User: The target is the sulfur carrier protein ThiS, from bacteria, and the binder is a nanobody.
Target sequence: MMELTVNGKKQQFENVSNIIDLLNALEIQRDQVAVMVNGDVIRRADHPTTQLHDGDAVEIITIVGGGA
Starting nanobody sequence: QVQLQESGGGLVQAGGSLRLSCAASRSLDNILMVNWYRQPPGMQRELVATILGNGKTNYADSVKGRFTISRDRARNTVYLQMNSLKPEDTGVYYCNALWRLPNGYSAEEYWGQGTQVTVSS

Co-folded model of the target and the binder:
């Protein structure tokens, strides 16, 4: 059981250890978001290797198109 | 509406240097990240370098030690300094940037139109 603050809300998670686990638990498609952990932007390539810890603050930001 | 304008491309001999610029029509203060991609002739576009909003940088293995990404907040411009250029660095170079929207939950992605870099042997 891990507690994270996700977009400003505290939530409890089972079986979450990295960013991919969190996105799956939230049913969020990986290619449609940018992720920040404790104020640091985490590249998509680094999502599988970025471990989350109890008390981490995570921001998940939806990417929308701005133009061609 | 944000615009990204690349410049600085051209023809250069192997071993030479170029500096690419990506001028943004919007302040970089709230930028999440700026990326440089390149597309070699007949190949897929590949990520070359990234500068994050906090200033952290990352590079593809093929360019580490030769390329440097940087930014000038006063000019709203991101640079790619390319040294020790090789023929395999030839391609169209694209600037890509993400800005956070005012709602705090979304970011807009923008692409430039690209600048050609050609490295002759």
């Amino acid at each position: 059981m891990m507690e994270l603050t996700v977009n400003g809300k505290k939530q409890q998670f089972e079986n979450v250890s990295n960013i991919i686990d969190l996105l799956n638990a939230l049913e969020i498609q990986r290619d449609q978001v940018a992720v920040m952990v404790n104020g640091d932007v985490i590249r998509r390539a680094d999502h599988p290797t970025t471990q989350l810890h109890d008390g981490d603050a995570v921001e998940i930001i939806t990417i929308v198109g701005g133009g061609a | 509406q944000v615009q990204l304008q690349e410049s600085g491309g051209g023809l250069v001999q192997a071993g030479g240097s170029l500096r690419l610029s990506c001028a943004a029509s919007r302040s970089l203060d709230n930028i999440l990240m700026v990326n440089w991609y390149r597309q070699p002739p007949g190949m897929q576009r590949e990520l070359v370098a990234t500068i994050l909003g906090n200033g952290k940088t990352n590079y593809a293995d093929s360019v580490k030690g030769r390329f440097t990404i940087s930014r000038d907040r006063a000019r709203n411009t991101v640079y790619l300094q390319m040294n020790s250029l090789k023929p395999e660095d030839t391609g169209v170079y694209y600037c890509n940037a993400l800005w956070r929207l005012p709602n705090g939950y979304s970011a807009e992605e923008y692409w430039g139109q690209g600048t050609q870099v050609t490295v002759s042997s």
Nobody has measured binding here; the structures and the effects of each mutation are all computed by a structure prediction model. First step: hypothetically, would E108F, in CDR3, make this nanobody worse at binding ThiS or better?

Expert: Neither better nor worse, by the prediction. The starting design remains the best design so far. The binder's Glu108 lies against Val64 and Gly66 of the target, and Phe108 settles in much the same place, against Val64 and Gly65. Around it, the backbone of the binder's Glu109 trades a hydrogen bond with target Val64 for one with Gly65, while the binder's Ser106 picks up contact with Val64. A charged side chain gives way to a large aromatic one, yet the surroundings are mostly kept, which may be why little changes.

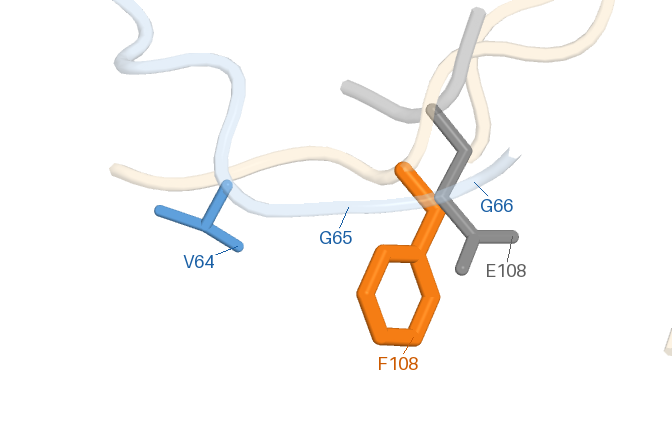
Close-up of E108F, with the old side chain in gray, the new one in orange and target residues Val64, Gly65 and Gly66 in blue. Only one of the repeated predictions is pictured each time, with dashes for its possible hydrogen bonds; the discussion ignores those that don't recur across predictions.

User: quick q: does A107D + E108M, two neighbors in CDR3, make the nanobody bind ThiS better?

Expert: No, it is predicted to bind far worse, so neither mutation is carried forward. In the best design so far, the backbone of the binder's Ala107 hydrogen-bonds with target Thr62 and Val64, and Glu108 rests on Val64 and Gly66. With both mutations in place, the model no longer settles on a reliable arrangement for either residue. One possible reason is that Asp107 brings a larger, charged side chain to a spot held by a tiny methyl group. Since the mutations arrive together, this step can't say how much of the loss belongs to each.

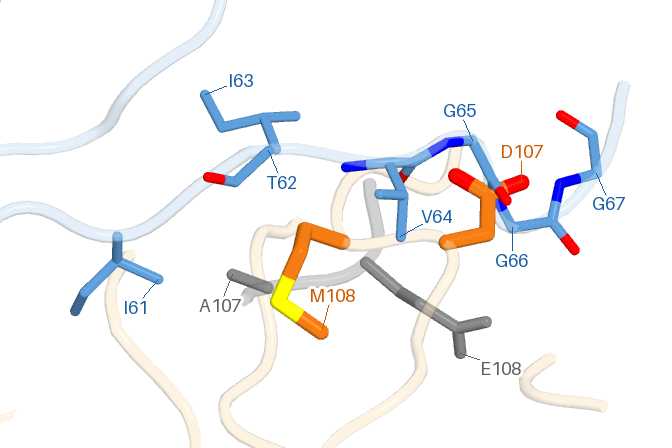
Close-up of A107D + E108M, with the variant laid onto the earlier design's pose and target residues Ile61 to Gly67 drawn.

User: Is binding lost with G53S, in CDR2?

Expert: No, the prediction is that it's gained, and Ser53 is carried forward into the best design so far. The binder's Gly53 has no lasting contact with the target. Ser53 only grazes target Val41, but Leu32 in the binder's CDR1 now rests against that same valine as well as Ile61. The extra greasy contact from Leu32 may contribute. Still, a small polar serine brushing a valine is a thin explanation, and the contacts don't fully account for the gain.

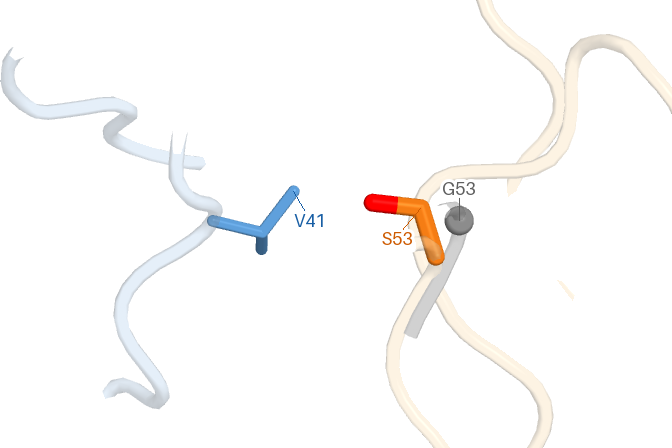
Close-up of G53S, with target residue Val41 drawn.

User: Hypothetically, would R100H, in CDR3, make the binder worse at binding or better?

Expert: Worse, according to the model, so Arg100 stays. In the best design so far, this binder arginine forms a salt bridge with target Glu59 and also lies against Ile61. His100 keeps no lasting contact with the target, and the binder's Leu32 loses its hold on Val41 too. Histidine is shorter than arginine and mostly uncharged at neutral pH, so it is probably a poor partner for the glutamate.

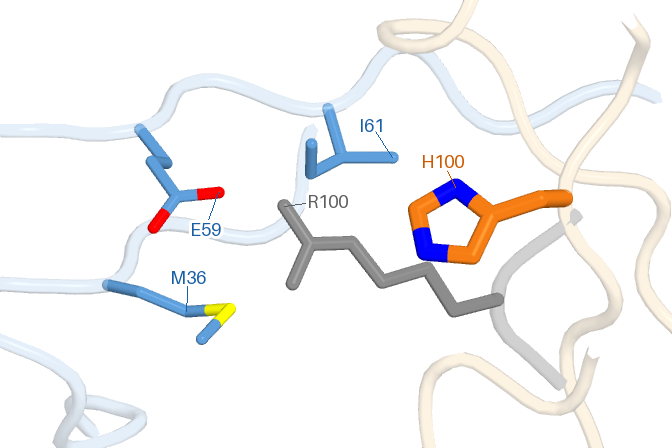
Close-up of R100H, with target residues Met36, Glu59 and Ile61 drawn.

User: quick q: does N58L, in CDR2, make the nanobody bind better?

Expert: No, predicted binding stays about the same, and the best design so far keeps Asn58. That asparagine hydrogen-bonds to target Arg43 and lies against it. Leu58 can't make the hydrogen bond, though it still touches the arginine. Meanwhile the binder's Thr50, nearby in the interface, gains both a hydrogen bond to Arg43 and contact with it. That new bond may make up for the lost one.

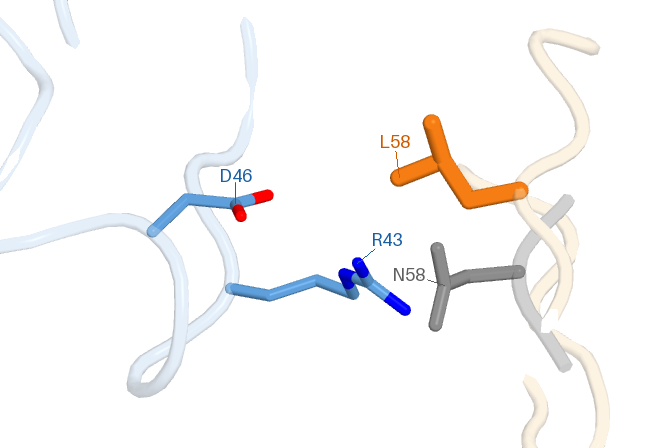
Close-up of N58L, with target residues Arg43 and Asp46 drawn.

User: Is binding lost with L32F + E109M, one in CDR1 and the other in CDR3?

Expert: Yes, and the predicted decline is large, so both original residues are kept. Phe32 actually touches more of the target than Leu32 does: it reaches Ala34 and Met36 as well as Val41 and Ile61. At the other position, the backbone of Glu109 hydrogen-bonds with target Val64 and Gly66, and those bonds disappear with Met109, whose contact is with Ile63 instead.

The changes spread further. The binder's Met33 gains contact with Val41 and Lys56 gains a salt bridge with Asp40, but Asn58 loses Arg43 and Arg100 loses its contact with Ile61. The missing backbone bonds at 109 are a plausible cause, but the mutations aren't separated, so Phe32 can't be cleared or blamed.

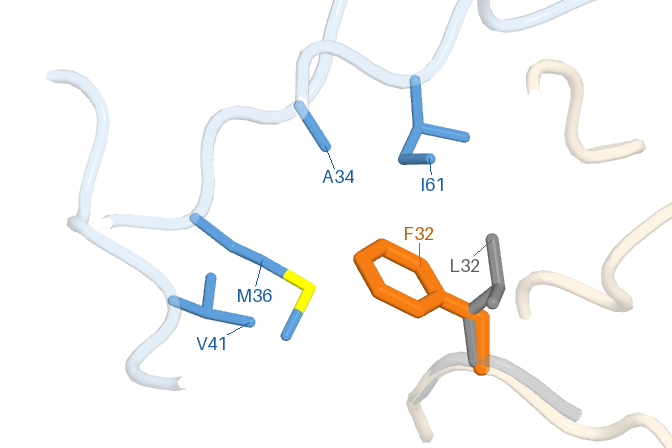
Close-up of L32F, with the old binder laid onto the new pose and target residues Ala34, Met36, Val41 and Ile61 drawn.

User: Hypothetically, would N54T + S106K, in CDR2 and CDR3, make this nanobody worse at binding ThiS or better?

Expert: Neither, as far as the model can tell, and the best design so far is unchanged. The binder's Asn54 only grazes target Asp40, and Thr54 gives up even that. Ser106 lightly touches Ile61 and Thr62; Lys106 does the same and adds a light touch on Val64. Elsewhere, the binder's Tyr105 gains contact with Glu59 and Glu109 with Ile63, while Asn58 loses its hydrogen bond to Arg43 and Arg100 its contact with Ile61. These small gains and losses may simply offset one another. The pairing leaves open whether each mutation is neutral by itself.

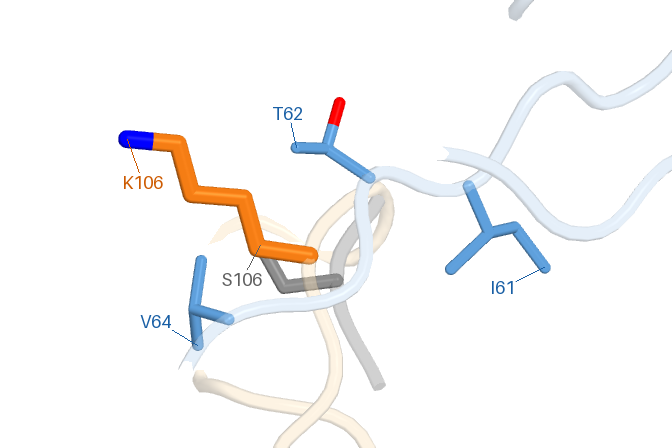
Close-up of S106K, with target residues Ile61, Thr62 and Val64 drawn.

User: quick q: does Y110N, toward the end of CDR3, make the nanobody bind better?

Expert: No, binding is expected to stay about the same, and Tyr110 remains in the best design so far. The tyrosine lies against target Gly66 and Gly67. Asn110, smaller and without a ring, has no lasting contact with the target. Losing that contact at so little predicted cost suggests the tyrosine adds little here.

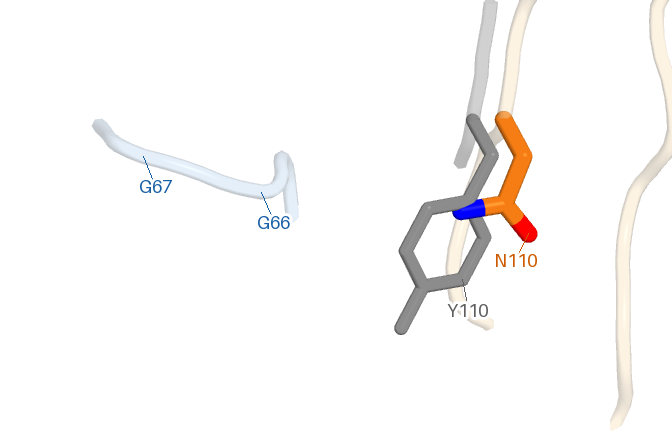
Close-up of Y110N, with target residues Gly66 and Gly67 drawn.

User: Is binding lost with A107L, in CDR3?

Expert: Yes, the model predicts a large decline, and Ala107 stays. In the best design so far, this alanine's backbone hydrogen-bonds with Thr62 and Val64 of the target. With Leu107, the model can't place the residue reliably. Leucine is uncharged, so charge can't be the problem this time. Leucine and aspartate are both bigger than alanine, and both go with a large predicted loss, so a likely reading is that the position has little room for a larger side chain. The aspartate, though, was only tried alongside E108M.

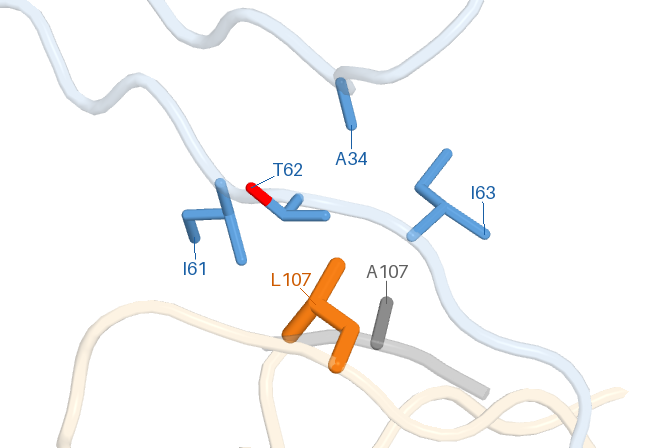
Close-up of A107L, with target residues Ala34, Ile61, Thr62 and Ile63 drawn.

User: Hypothetically, would Y105R, also in CDR3, make the binder worse at binding or better?

Expert: Neither better nor worse in the prediction, so Tyr105 is retained. The binder's tyrosine has its side chain against target Asn7, while its backbone hydrogen-bonds with Thr62. Arg105 loses the contact with Asn7 but keeps the backbone bond. That preserved bond, which doesn't rely on the side chain, may be what matters more at this position.

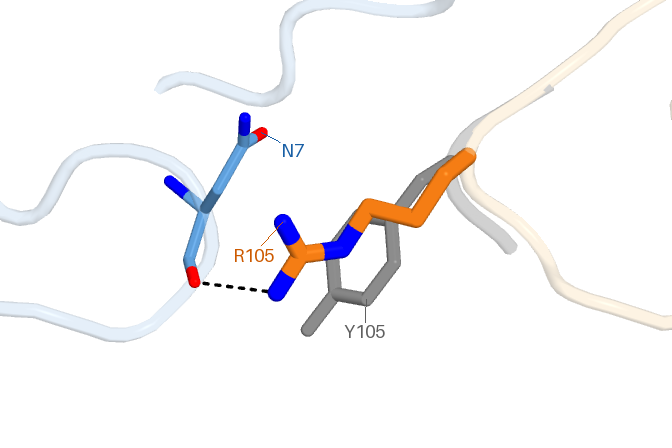
Close-up of Y105R, with target residue Asn7 drawn.

User: quick q: does Y105T make the nanobody bind better?

Expert: No, predicted binding is again about level with the best design so far, which keeps its tyrosine. Thr105 behaves like the arginine did: contact with target Asn7 goes, and the backbone hydrogen bond with Thr62 remains. A small polar side chain and a long charged one give the same result, which fits the idea that the tyrosine's touch on Asn7 is worth little.

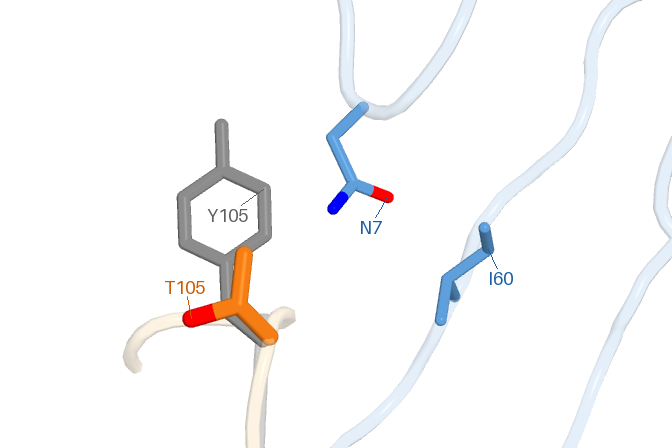
Close-up of Y105T, with target residues Asn7 and Ile60 drawn.

User: Is binding lost with Y105L + S106L, side by side in CDR3?

Expert: No, it's gained, by the model's reckoning, and both leucines are carried forward into the best design so far. Leu105 keeps what Tyr105 had: contact with target Asn7 and the backbone hydrogen bond with Thr62. The clearer change is next door, where Ser106 only skims Ile61 and Thr62 but Leu106 sits firmly against Thr62. A larger, greasier side chain at 106 may therefore be the source of the gain. That is only an inference, because neither leucine is tested alone.

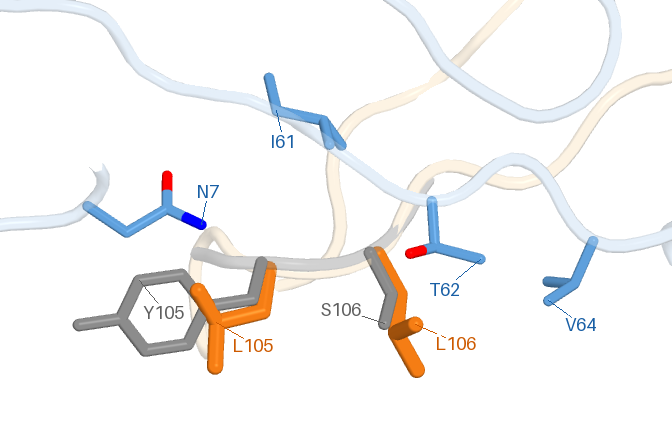
Close-up of Y105L + S106L, with target residues Asn7, Ile61, Thr62 and Val64 drawn.

User: Hypothetically, would N58F, back in CDR2, make this nanobody worse at binding ThiS or better?

Expert: Better, the model predicts, and Phe58 joins the best design so far. Asn58 both hydrogen-bonds to target Arg43 and lies against it; Phe58 gives up the bond and keeps the contact. Leu58 also kept that contact, yet brought no predicted gain. What phenylalanine adds is a broad aromatic ring, and such rings often sit well against the positively charged group of an arginine. That may be the difference, although the leucine was tried before the mutations at 105 and 106 were in place.

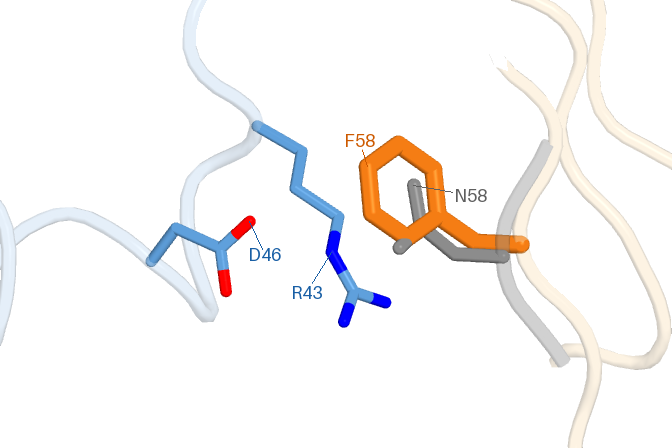
Close-up of N58F, with target residues Arg43 and Asp46 drawn.

User: quick q: does Y110H make the nanobody bind better?

Expert: No, binding is predicted to hold about steady, and Tyr110 stays. In the best design so far the tyrosine rests against target Gly66, and His110 does the same. With Asn110, contact with the target was lost and the prediction still hardly moved. Position 110 therefore looks tolerant, perhaps because glycine offers a side chain so little to hold.

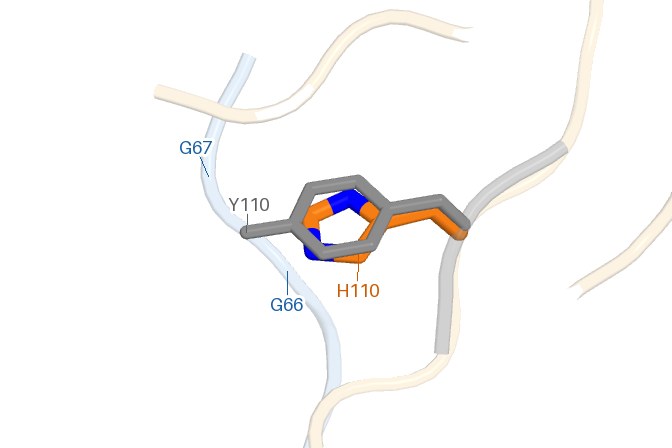
Close-up of Y110H, with target residues Gly66 and Gly67 drawn.

User: Is binding lost with L52G, in CDR2?

Expert: Yes, predicted binding declines, so Leu52 is kept. This binder leucine sits against target Val41, and Gly52, with no side chain to speak of, just grazes it. Other binder residues move in: Leu32 reaches Met36, Met33 touches Val41, and Asn54 hydrogen-bonds to Asp40. These gains evidently don't make up the difference in the model, probably because a greasy side chain has been removed from a greasy patch.

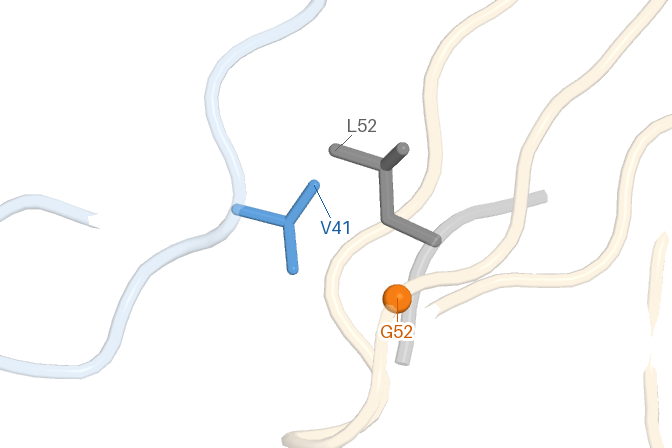
Close-up of L52G, with target residue Val41 drawn.

User: Hypothetically, would F58L + R100L, in CDR2 and CDR3, make the binder worse at binding or better?

Expert: Far worse, in the prediction, so Phe58 and Arg100 both stay. Leu58 still touches target Arg43, and the binder's Thr50 gains contact with it too. Leu100 keeps Arg100's contact with Ile61 but has no charge, so the salt bridge with Glu59 is gone. The binder's Leu105 also loses its touch on Asn7. The lost salt bridge is a reasonable suspect, since R100H lost it as well and was predicted to be worse. How much of the drop comes from giving up the ring at 58 is not resolved.

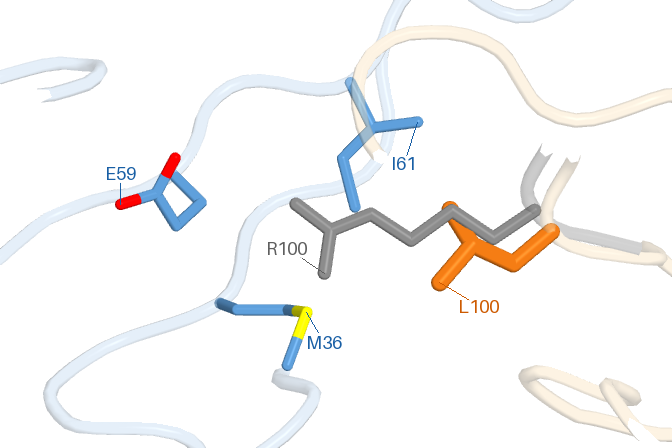
Close-up of R100L, with target residues Met36, Glu59 and Ile61 drawn.

User: So which design is the best overall, and how does it compare with the start?

Expert: It is the one carrying G53S + Y105L + S106L + N58F. It is predicted to bind far better than the starting design, though the model is only moderately confident in its interface, and real binding remains unknown.
Final nanobody sequence: QVQLQESGGGLVQAGGSLRLSCAASRSLDNILMVNWYRQPPGMQRELVATILSNGKTFYADSVKGRFTISRDRARNTVYLQMNSLKPEDTGVYYCNALWRLPNGLLAEEYWGQGTQVTVSS

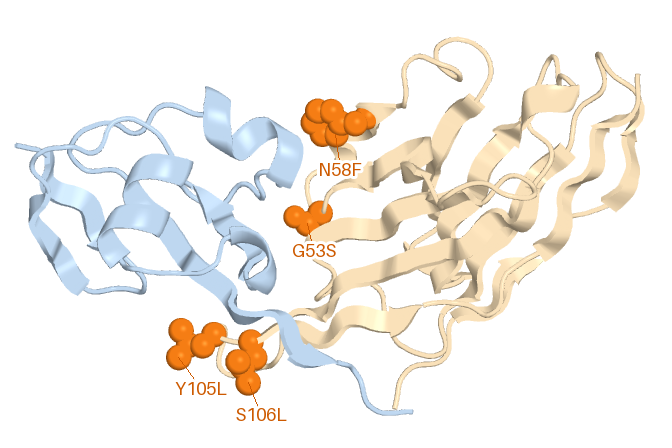
The whole final complex, with the target in pale blue, the binder in pale orange, and the side chains that differ from the start as orange spheres.

User: What does ThiS want from a binder, then, judging by these steps?

Expert: The predictions favor a CDR3 that runs along the target's strand from Thr62 to Gly66, held by backbone hydrogen bonds from binder positions 105, 107 and 109. Position 107 should stay small: Ala107 is favored, and the larger residues tried there go with large losses. At 109, keeping Glu109 and its backbone bonds is the cautious choice, though E109M was only tried together with L32F.

Position 100 calls for a long, positively charged side chain that can pair with target Glu59 and lie along Ile61. Histidine is predicted to be worse there, and so is leucine, though the latter was tested only with F58L.

Around target Val41, the predictions favor greasy side chains: Leu52, which glycine can't replace, and probably Leu32, whose only tested replacement came paired with E109M. Ser53 beside them is favored over glycine, for reasons the contacts leave unclear. Against target Arg43, an aromatic ring at 58 looks better than asparagine, while leucine offers no clear advantage over asparagine.

Leucines at 105 and 106 are favored as a pair. Arginine or threonine alone at 105 changes little, and S106K brought no gain alongside N54T, so a greasy residue at 106 is the likelier benefit, not a proven one.

Positions 108 and 110 appear forgiving: phenylalanine at 108, and asparagine or histidine at 110, leave the prediction about where it was. What to avoid is bulk at 107, loss of the positive charge at 100, and loss of the greasy side chain at 52.